# Refining a nanobody against a ribosomal L7Ae-family protein

The target was ribosomal protein L7Ae/L30e/S12e/Gadd45 from Bacillota: MSLEMLKTAKKIVGVKQVTKAVEKDLVQVVYIAQDAEQRLIEPLRTLCIRKKTAIEMTLTMTELGKTCGIEVGAAAVAALK

The starting binder was a 124-residue nanobody: QVQLVESGGGLVQPGGSLRLSCVASGFTFSSNPNGPIGWFRQAPGKEREGLSFIFLRSGGQTSYSDSVKGRFTISRDNAKNTVYLQMNSLKPEDTAVYYCVASLLERGIFPEYWGQGTQVTVSS

Predicted complex (target, then binder):
Amino acid sequence: MSLEMLKTAKKIVGVKQVTKAVEKDLVQVVYIAQDAEQRLIEPLRTLCIRKKTAIEMTLTMTELGKTCGIEVGAAAVAALK
Amino acid sequence: QVQLVESGGGLVQPGGSLRLSCVASGFTFSSNPNGPIGWFRQAPGKEREGLSFIFLRSGGQTSYSDSVKGRFTISRDNAKNTVYLQMNSLKPEDTAVYYCVASLLERGIFPEYWGQGTQVTVSS
């Protein structure tokens, strides 16, 4: 999914909130920033694999932050079902 | 293999309506619930603008850009493997080439597939 599509999507921001949403099967796709600290995102990546939730890792923290209207970066964003 | 073919563009007066169709081949909507399909447009001299999309899962999210929310409606017919964009209250600013775009999960990535586009012209 492109940045333009993600900008309009109903979504959740932040590793903790995304993790909770994935556990509840609310998530269509998880975006994990390619430049995020691996220790921070690794539990989320593992969870998505177990739950068979799709992952995209082609965007940076800055790009993900822009989709959510925040000037600081975002390590993870989830597009809801 | 994957192809998206738009139709339904044309010339319309301001305030008018058009319905665009996008017929997909090379995949089926029912077998690709993870992918979004939607609409972009590009006016001369402007960047491509995302307008609307729908996730292909049952009950999947629909979304709209602020520029078209309330005027445009996305819908689909799984039996015809087709997505639609109903465009109402058209304005000269809606003049653009409209593209159908799908992003499908393949081998852990989401490649994008684009149609050739259909011209919409809103003019008196």

Numbering is sequential along each chain and follows no antibody scheme. The structures and binding outcomes here are all predictions, with no measurements behind them.

The site spanned the target's Met1 and first helix (Ser2, Glu4, Met5, Thr8), strand residues Gln28, Val29 and Ala79, and loops carrying Lys10, Ala54, Glu56 and Lys81. Each step made one or two swaps in the template, the best design up to that point.

## The target's strands and neighbouring loops

Step 1 swapped phenylalanine 55 to tryptophan in CDR2, and binding was expected to be far weaker than the template's. The phenyl ring had rested against the target's Met1, Gln28 and Ala79. The variant could not be placed reliably, perhaps because the larger indole lacked room, and Phe55 stayed.

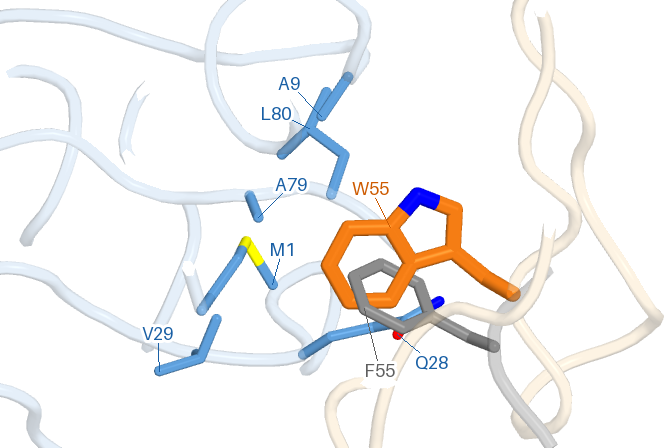
Phenylalanine 55 (old side chain, gray) to tryptophan (new, orange), with target residues including Met1, Gln28 and Ala79 in blue. Each close-up shows one of several predicted models, with close polar atoms joined by dashes; the description keeps to bonds found in a majority of the models.

Step 2, phenylalanine 110 to proline in CDR3, was predicted to enhance affinity. Phenylalanine had covered the target's Val29, Ala54 and Glu56, whereas proline only grazed Glu56. The binder also shifted: Phe40 moved from target Met5 to Met1, Phe55 did the reverse, Phe53 reached Glu4, and Pro36 left Met5. Proline restricts the backbone, so the gain may have come from loop shape and overall seating. This became the template.

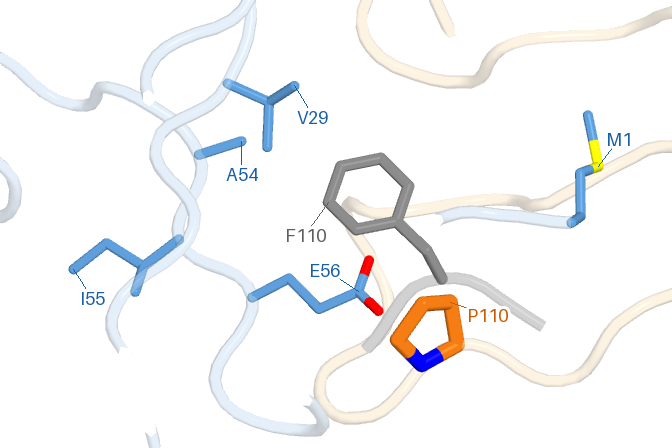
Phenylalanine 110 to proline, beside target Val29, Ala54 and Glu56.

## Around the target's Met1 and Gln28

Once step 3 changed glutamate 112 to aspartate in CDR3, the modelled binding was about as tight as before. The shorter acid kept the hydrogen bond to the target's Met1 backbone but lost the packing against that residue, which apparently mattered little. The template kept Glu112.

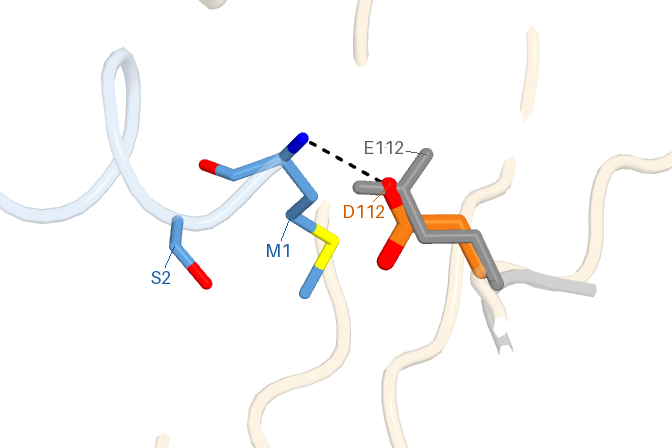
Glutamate 112 to aspartate, beside target Met1 and Ser2.

With arginine 57 to lysine in CDR2 and serine 103 to aspartate in CDR3, the step 4 variant was predicted to bind much less strongly. Arg57 had hydrogen-bonded to the target's Gln28 and lain against Lys81 despite their like charges, while Ser103 had brushed Met1. No dependable pose emerged to separate the swaps, and both were dropped.

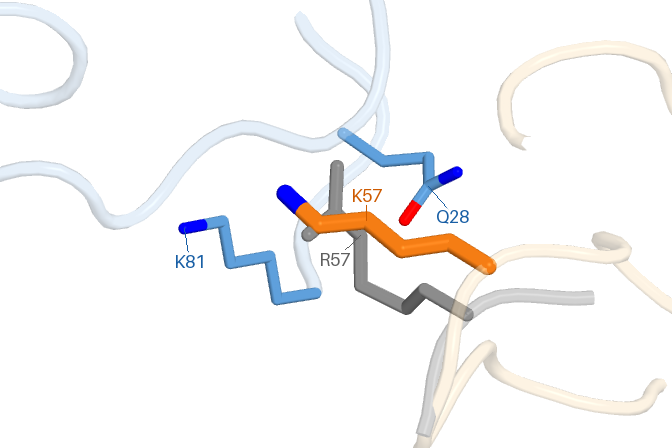
Arginine 57 to lysine, beside target Gln28 and Lys81.

For proline 36 to alanine in CDR1, step 5, the expected binding was stronger than the template's. Proline had leaned on the target's Met1, and alanine sat against Met5 instead. Removing the ring may have let the loop settle its small nonpolar side chain against the helix. Ala36 joined Pro110 in the template.

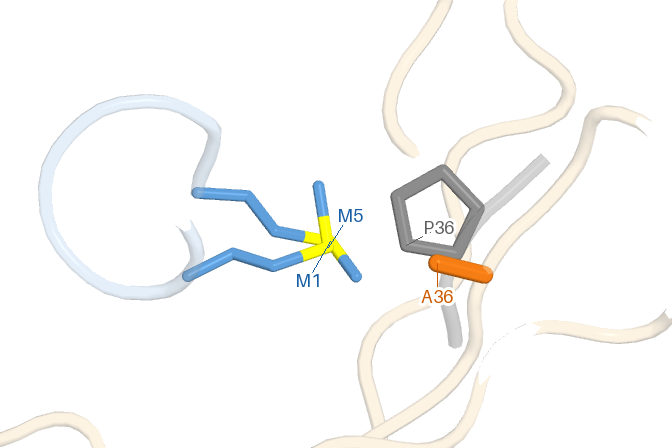
Proline 36 to alanine, beside target Met1 and Met5.

## Between the target's Gln28 and Lys10

Step 6 paired proline 33 to threonine in CDR1 with glutamine 61 to leucine in CDR2, and the prediction classed it as strongly affinity-reducing. Pro33's backbone had hydrogen-bonded to target Gln28. Gln61 had lain against target Ala9 and Lys10 and bonded to the backbones of Lys10 and Leu80, which a leucine side chain cannot do. The variant lacked a convincing pose, and either swap could have been responsible. Neither was kept.

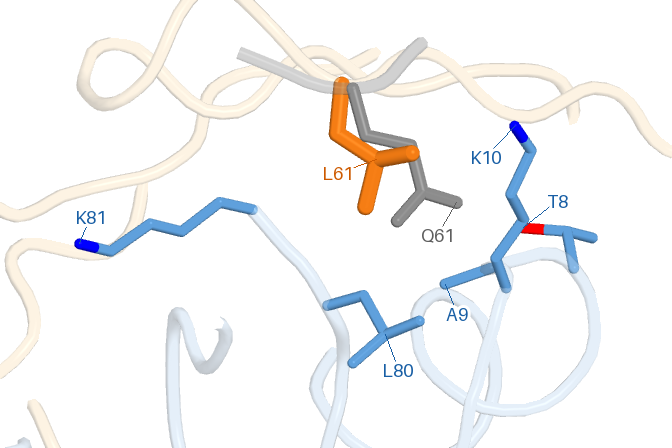
Glutamine 61 to leucine, laid onto the earlier design's pose beside target Ala9, Lys10 and Leu80.

After step 7 swapped arginine 57 to histidine, the nanobody became a far weaker predicted binder. Histidine still hydrogen-bonded to the target's Gln28 and touched Lys81, without the like-charge pairing, but it no longer packed along Gln28. Arginine's reach may have mattered, though the contacts hardly explain so large a loss. Arg57 stayed.

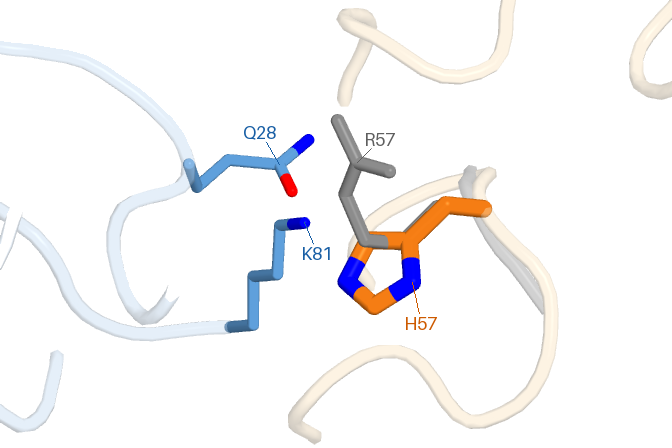
Arginine 57 to histidine, beside target Gln28 and Lys81.

Given asparagine 34 to tyrosine in CDR1 and glutamine 61 to methionine in step 8, the nanobody was expected to hold the target much less strongly. Asn34 had bonded to target Gln28 through its backbone, which tyrosine could in principle preserve, whereas methionine lacks glutamine's amide. With no reliable pose the cause remained open, and the template stood.

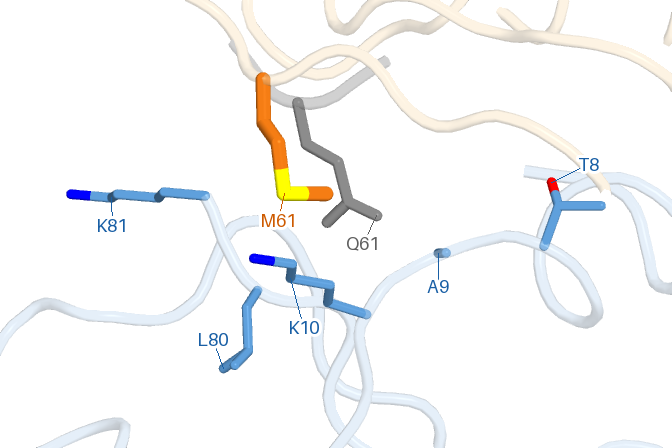
Glutamine 61 to methionine, beside target Ala9, Lys10 and Leu80.

Step 9 swapped glutamine 61 to serine alone, and expected binding fell far below the template's. No trustworthy placement was found. Serine is polar but was probably too short to bridge the target's Lys10 and Leu80 backbones, and Gln61 was retained.

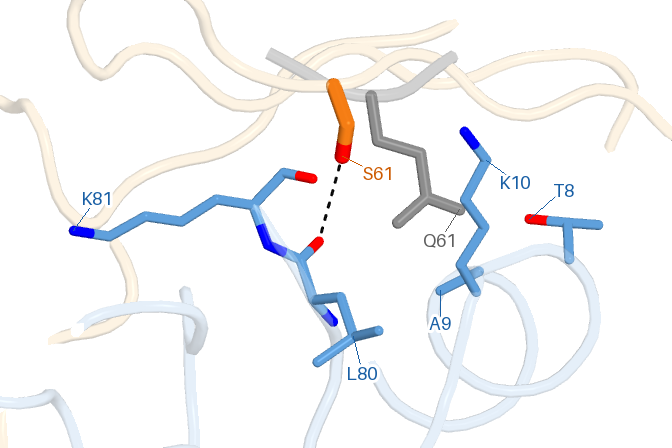
Glutamine 61 to serine, beside target Lys10 and Leu80.

Step 10, glutamine 61 to methionine with alanine 102 to tyrosine in CDR3, was computed to reduce affinity sharply. Ala102 had only skimmed target Met1, and the variant's position was uncertain. The lost amide, the added bulk or both could have been at fault, and the pair was discarded.

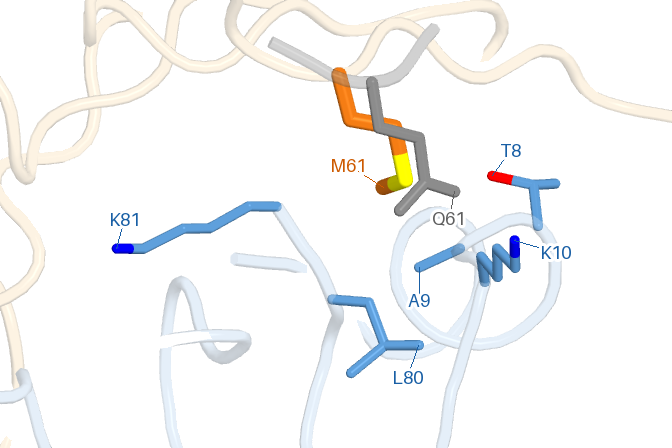
Glutamine 61 to methionine, among target Thr8, Lys10 and Leu80.

## The target's first helix and surrounding loops

Once step 11 changed isoleucine 37 to phenylalanine in CDR1, the modelled binder became far weaker. A glancing contact with target Met1 gave way to an equally faint one with Met5, and the neighbours rearranged. The binder's Phe40 left Met1 for Met5, Phe53 left Met1 for Thr8 and Ala9, and Ala36 lost Met5. The rigid ring seemed to disturb packing while adding little, and Ile37 stayed.

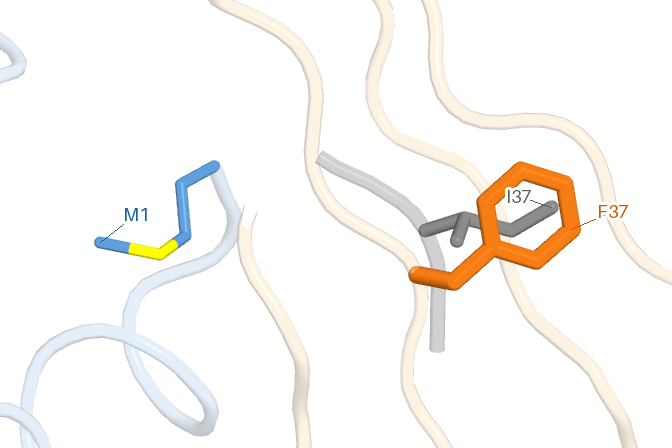
Isoleucine 37 to phenylalanine, beside target Met1.

With glutamine 61 to phenylalanine in step 12, the nanobody was predicted to bind much less strongly. It had no well-defined pose and was set aside. A phenyl ring offers packing surface, but no replacement for the hydrogen bonds to target Lys10 and Leu80.

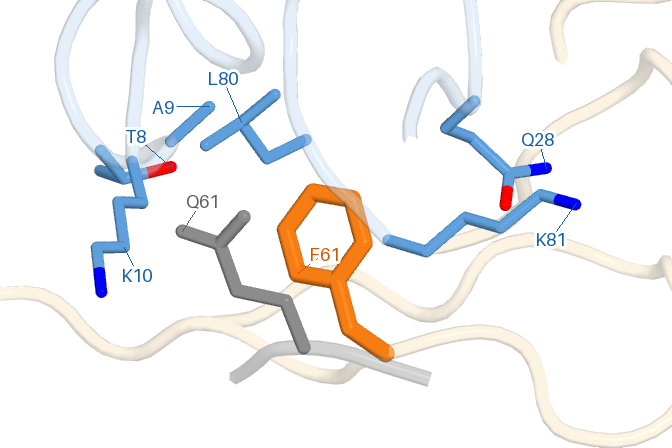
Glutamine 61 to phenylalanine, beside target Lys10, Ala79 and Leu80.

For step 13, isoleucine 37 to methionine with arginine 107 to tyrosine in CDR3, binding was expected to be stronger than the template's. Met37, like isoleucine, only brushed target Met1. Arg107 had held no steady contact, but Tyr107 lay against the target's Ile55 and Met57, nonpolar partners that suit an aromatic ring. The binder's Asn34 and Leu105 also reached target Ala54, and Leu105 met Glu56. The contacts pointed to tyrosine, but neither swap was tested alone. Both entered the template.

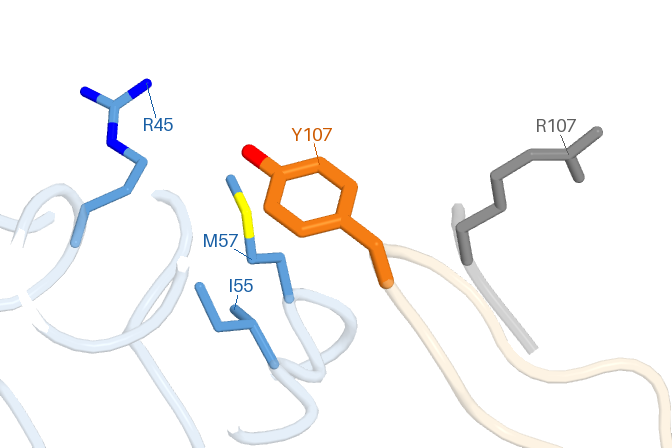
Arginine 107 to tyrosine, beside target Arg45, Ile55 and Met57.

## The binder's CDR2 face

Step 14, phenylalanine 53 to leucine, was classed as strongly reducing predicted affinity. The ring had nestled against the target's Met1, Glu4 and Met5, while leucine only skimmed Met5, Thr8 and Ala9. The binder's Phe40 and Phe55 traded methionine partners, Val101 lost target Met1, and Ser63 gained a bond to the Thr8 backbone. Hydrophobicity without the broad ring seemed insufficient, and Phe53 stayed.

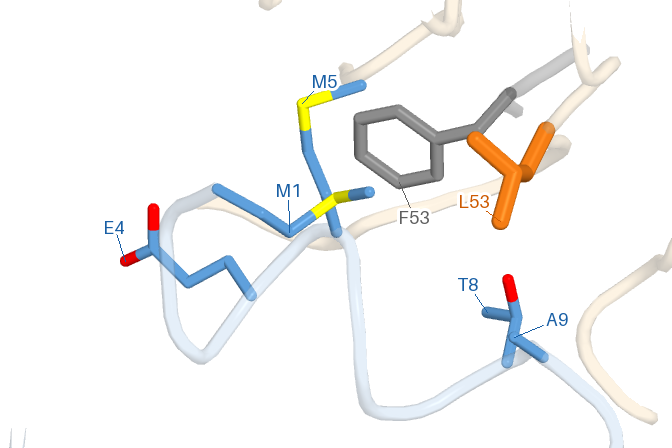
Phenylalanine 53 to leucine, beside target Met1, Glu4 and Met5.

After phenylalanine 53 to alanine and glutamate 112 to phenylalanine in step 15, the nanobody became a much weaker predicted binder. The swaps removed both the ring against the target's helix and the acid bonded to its Met1 backbone. No credible pose remained, their effects could not be separated, and neither was kept.

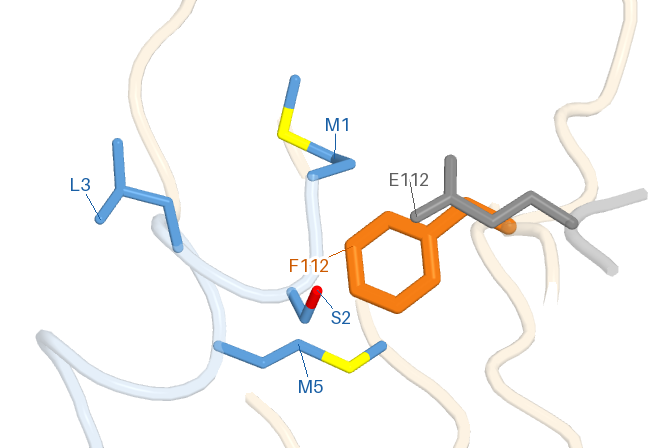
Glutamate 112 to phenylalanine, beside target Met1, Ser2 and Leu3.

Carrying phenylalanine 53 to tyrosine and glutamate 112 to arginine, the step 16 variant was expected to bind far less strongly. Tyr53 kept target Met1 and Met5 but lost Glu4, and Arg112 exchanged the Met1 backbone bond for a salt bridge with target Glu56. The binder's Tyr107 gained Lys52, while Asn34, Phe40 and Val101 lost Ala54, Glu4 and Met1 respectively. The new charge pair apparently could not offset the losses, and the template stood.

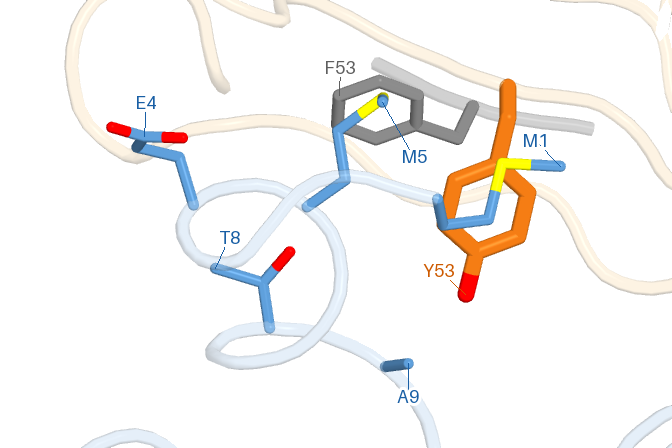
Phenylalanine 53 to tyrosine, beside target Met1, Glu4 and Met5.

For step 17, phenylalanine 55 to histidine with leucine 56 to valine, expected binding was far weaker than the template's. His55 kept target Met5 and Gln28 but lost Ala79, and Val56 gave up leucine's faint touch on Gln28. A smaller, more polar ring may have suited this patch poorly, though valine could also have contributed. Both were dropped.

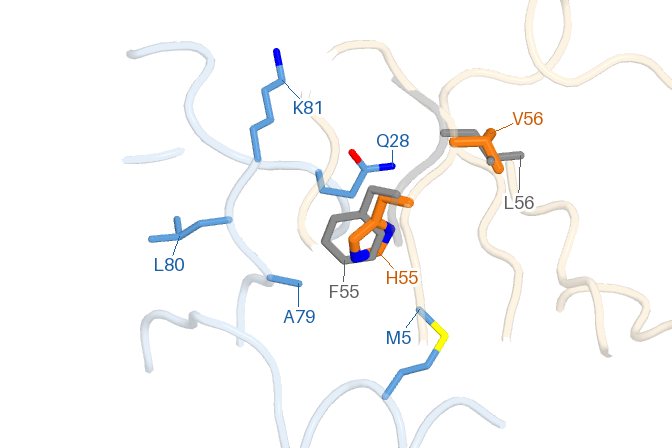
Phenylalanine 55 to histidine and leucine 56 to valine, beside target Met5, Gln28 and Ala79.

Step 18, glutamine 61 to tryptophan, was computed to be strongly affinity-reducing. The variant could not be seated with any certainty and was not kept. Indole can donate a hydrogen bond, but probably could not copy the slim amide's bridge between target Lys10 and Leu80.

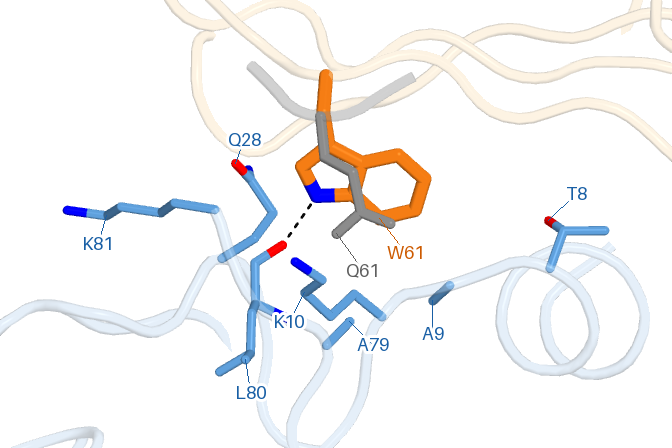
Glutamine 61 to tryptophan, beside target Lys10, Gln28 and Leu80.

## The whole interface

The best design came from step 13, carried Ala36, Met37, Tyr107 and Pro110, and was predicted to bind far better than the start, with a confidently modelled interface: QVQLVESGGGLVQPGGSLRLSCVASGFTFSSNPNGAMGWFRQAPGKEREGLSFIFLRSGGQTSYSDSVKGRFTISRDNAKNTVYLQMNSLKPEDTAVYYCVASLLEYGIPPEYWGQGTQVTVSS

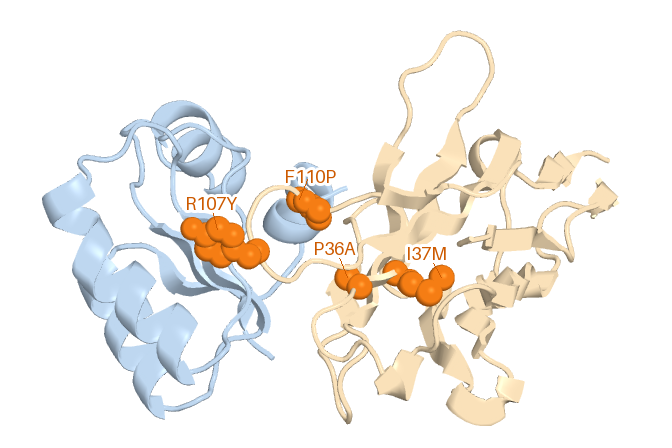
The final complex, with the target pale blue, the binder pale orange and side chains that differ from the start as orange spheres.

The predictions favored nonpolar cover for the target's Met1 and Met5, supplied by the binder's Phe40, Phe53, Phe55, Val101 and a small Ala36. They favored long polar side chains nearby: Gln61 for the target's Lys10 and Leu80 backbones, and Arg57 for Gln28, which the CDR1 backbone also held. Either acid served at binder position 112. Along target residues 54 to 58, the preferred CDR3 had Pro110, packing from Leu105, Ile109 and Tyr107 (introduced with Met37), and backbone hydrogen bonds from Gly108.

The predictions argued against replacing the binder's Gln61 or Arg57, against phenylalanine at 37, and against changing the size or polarity of the rings at 53 and 55, although several of those swaps were seen only in pairs.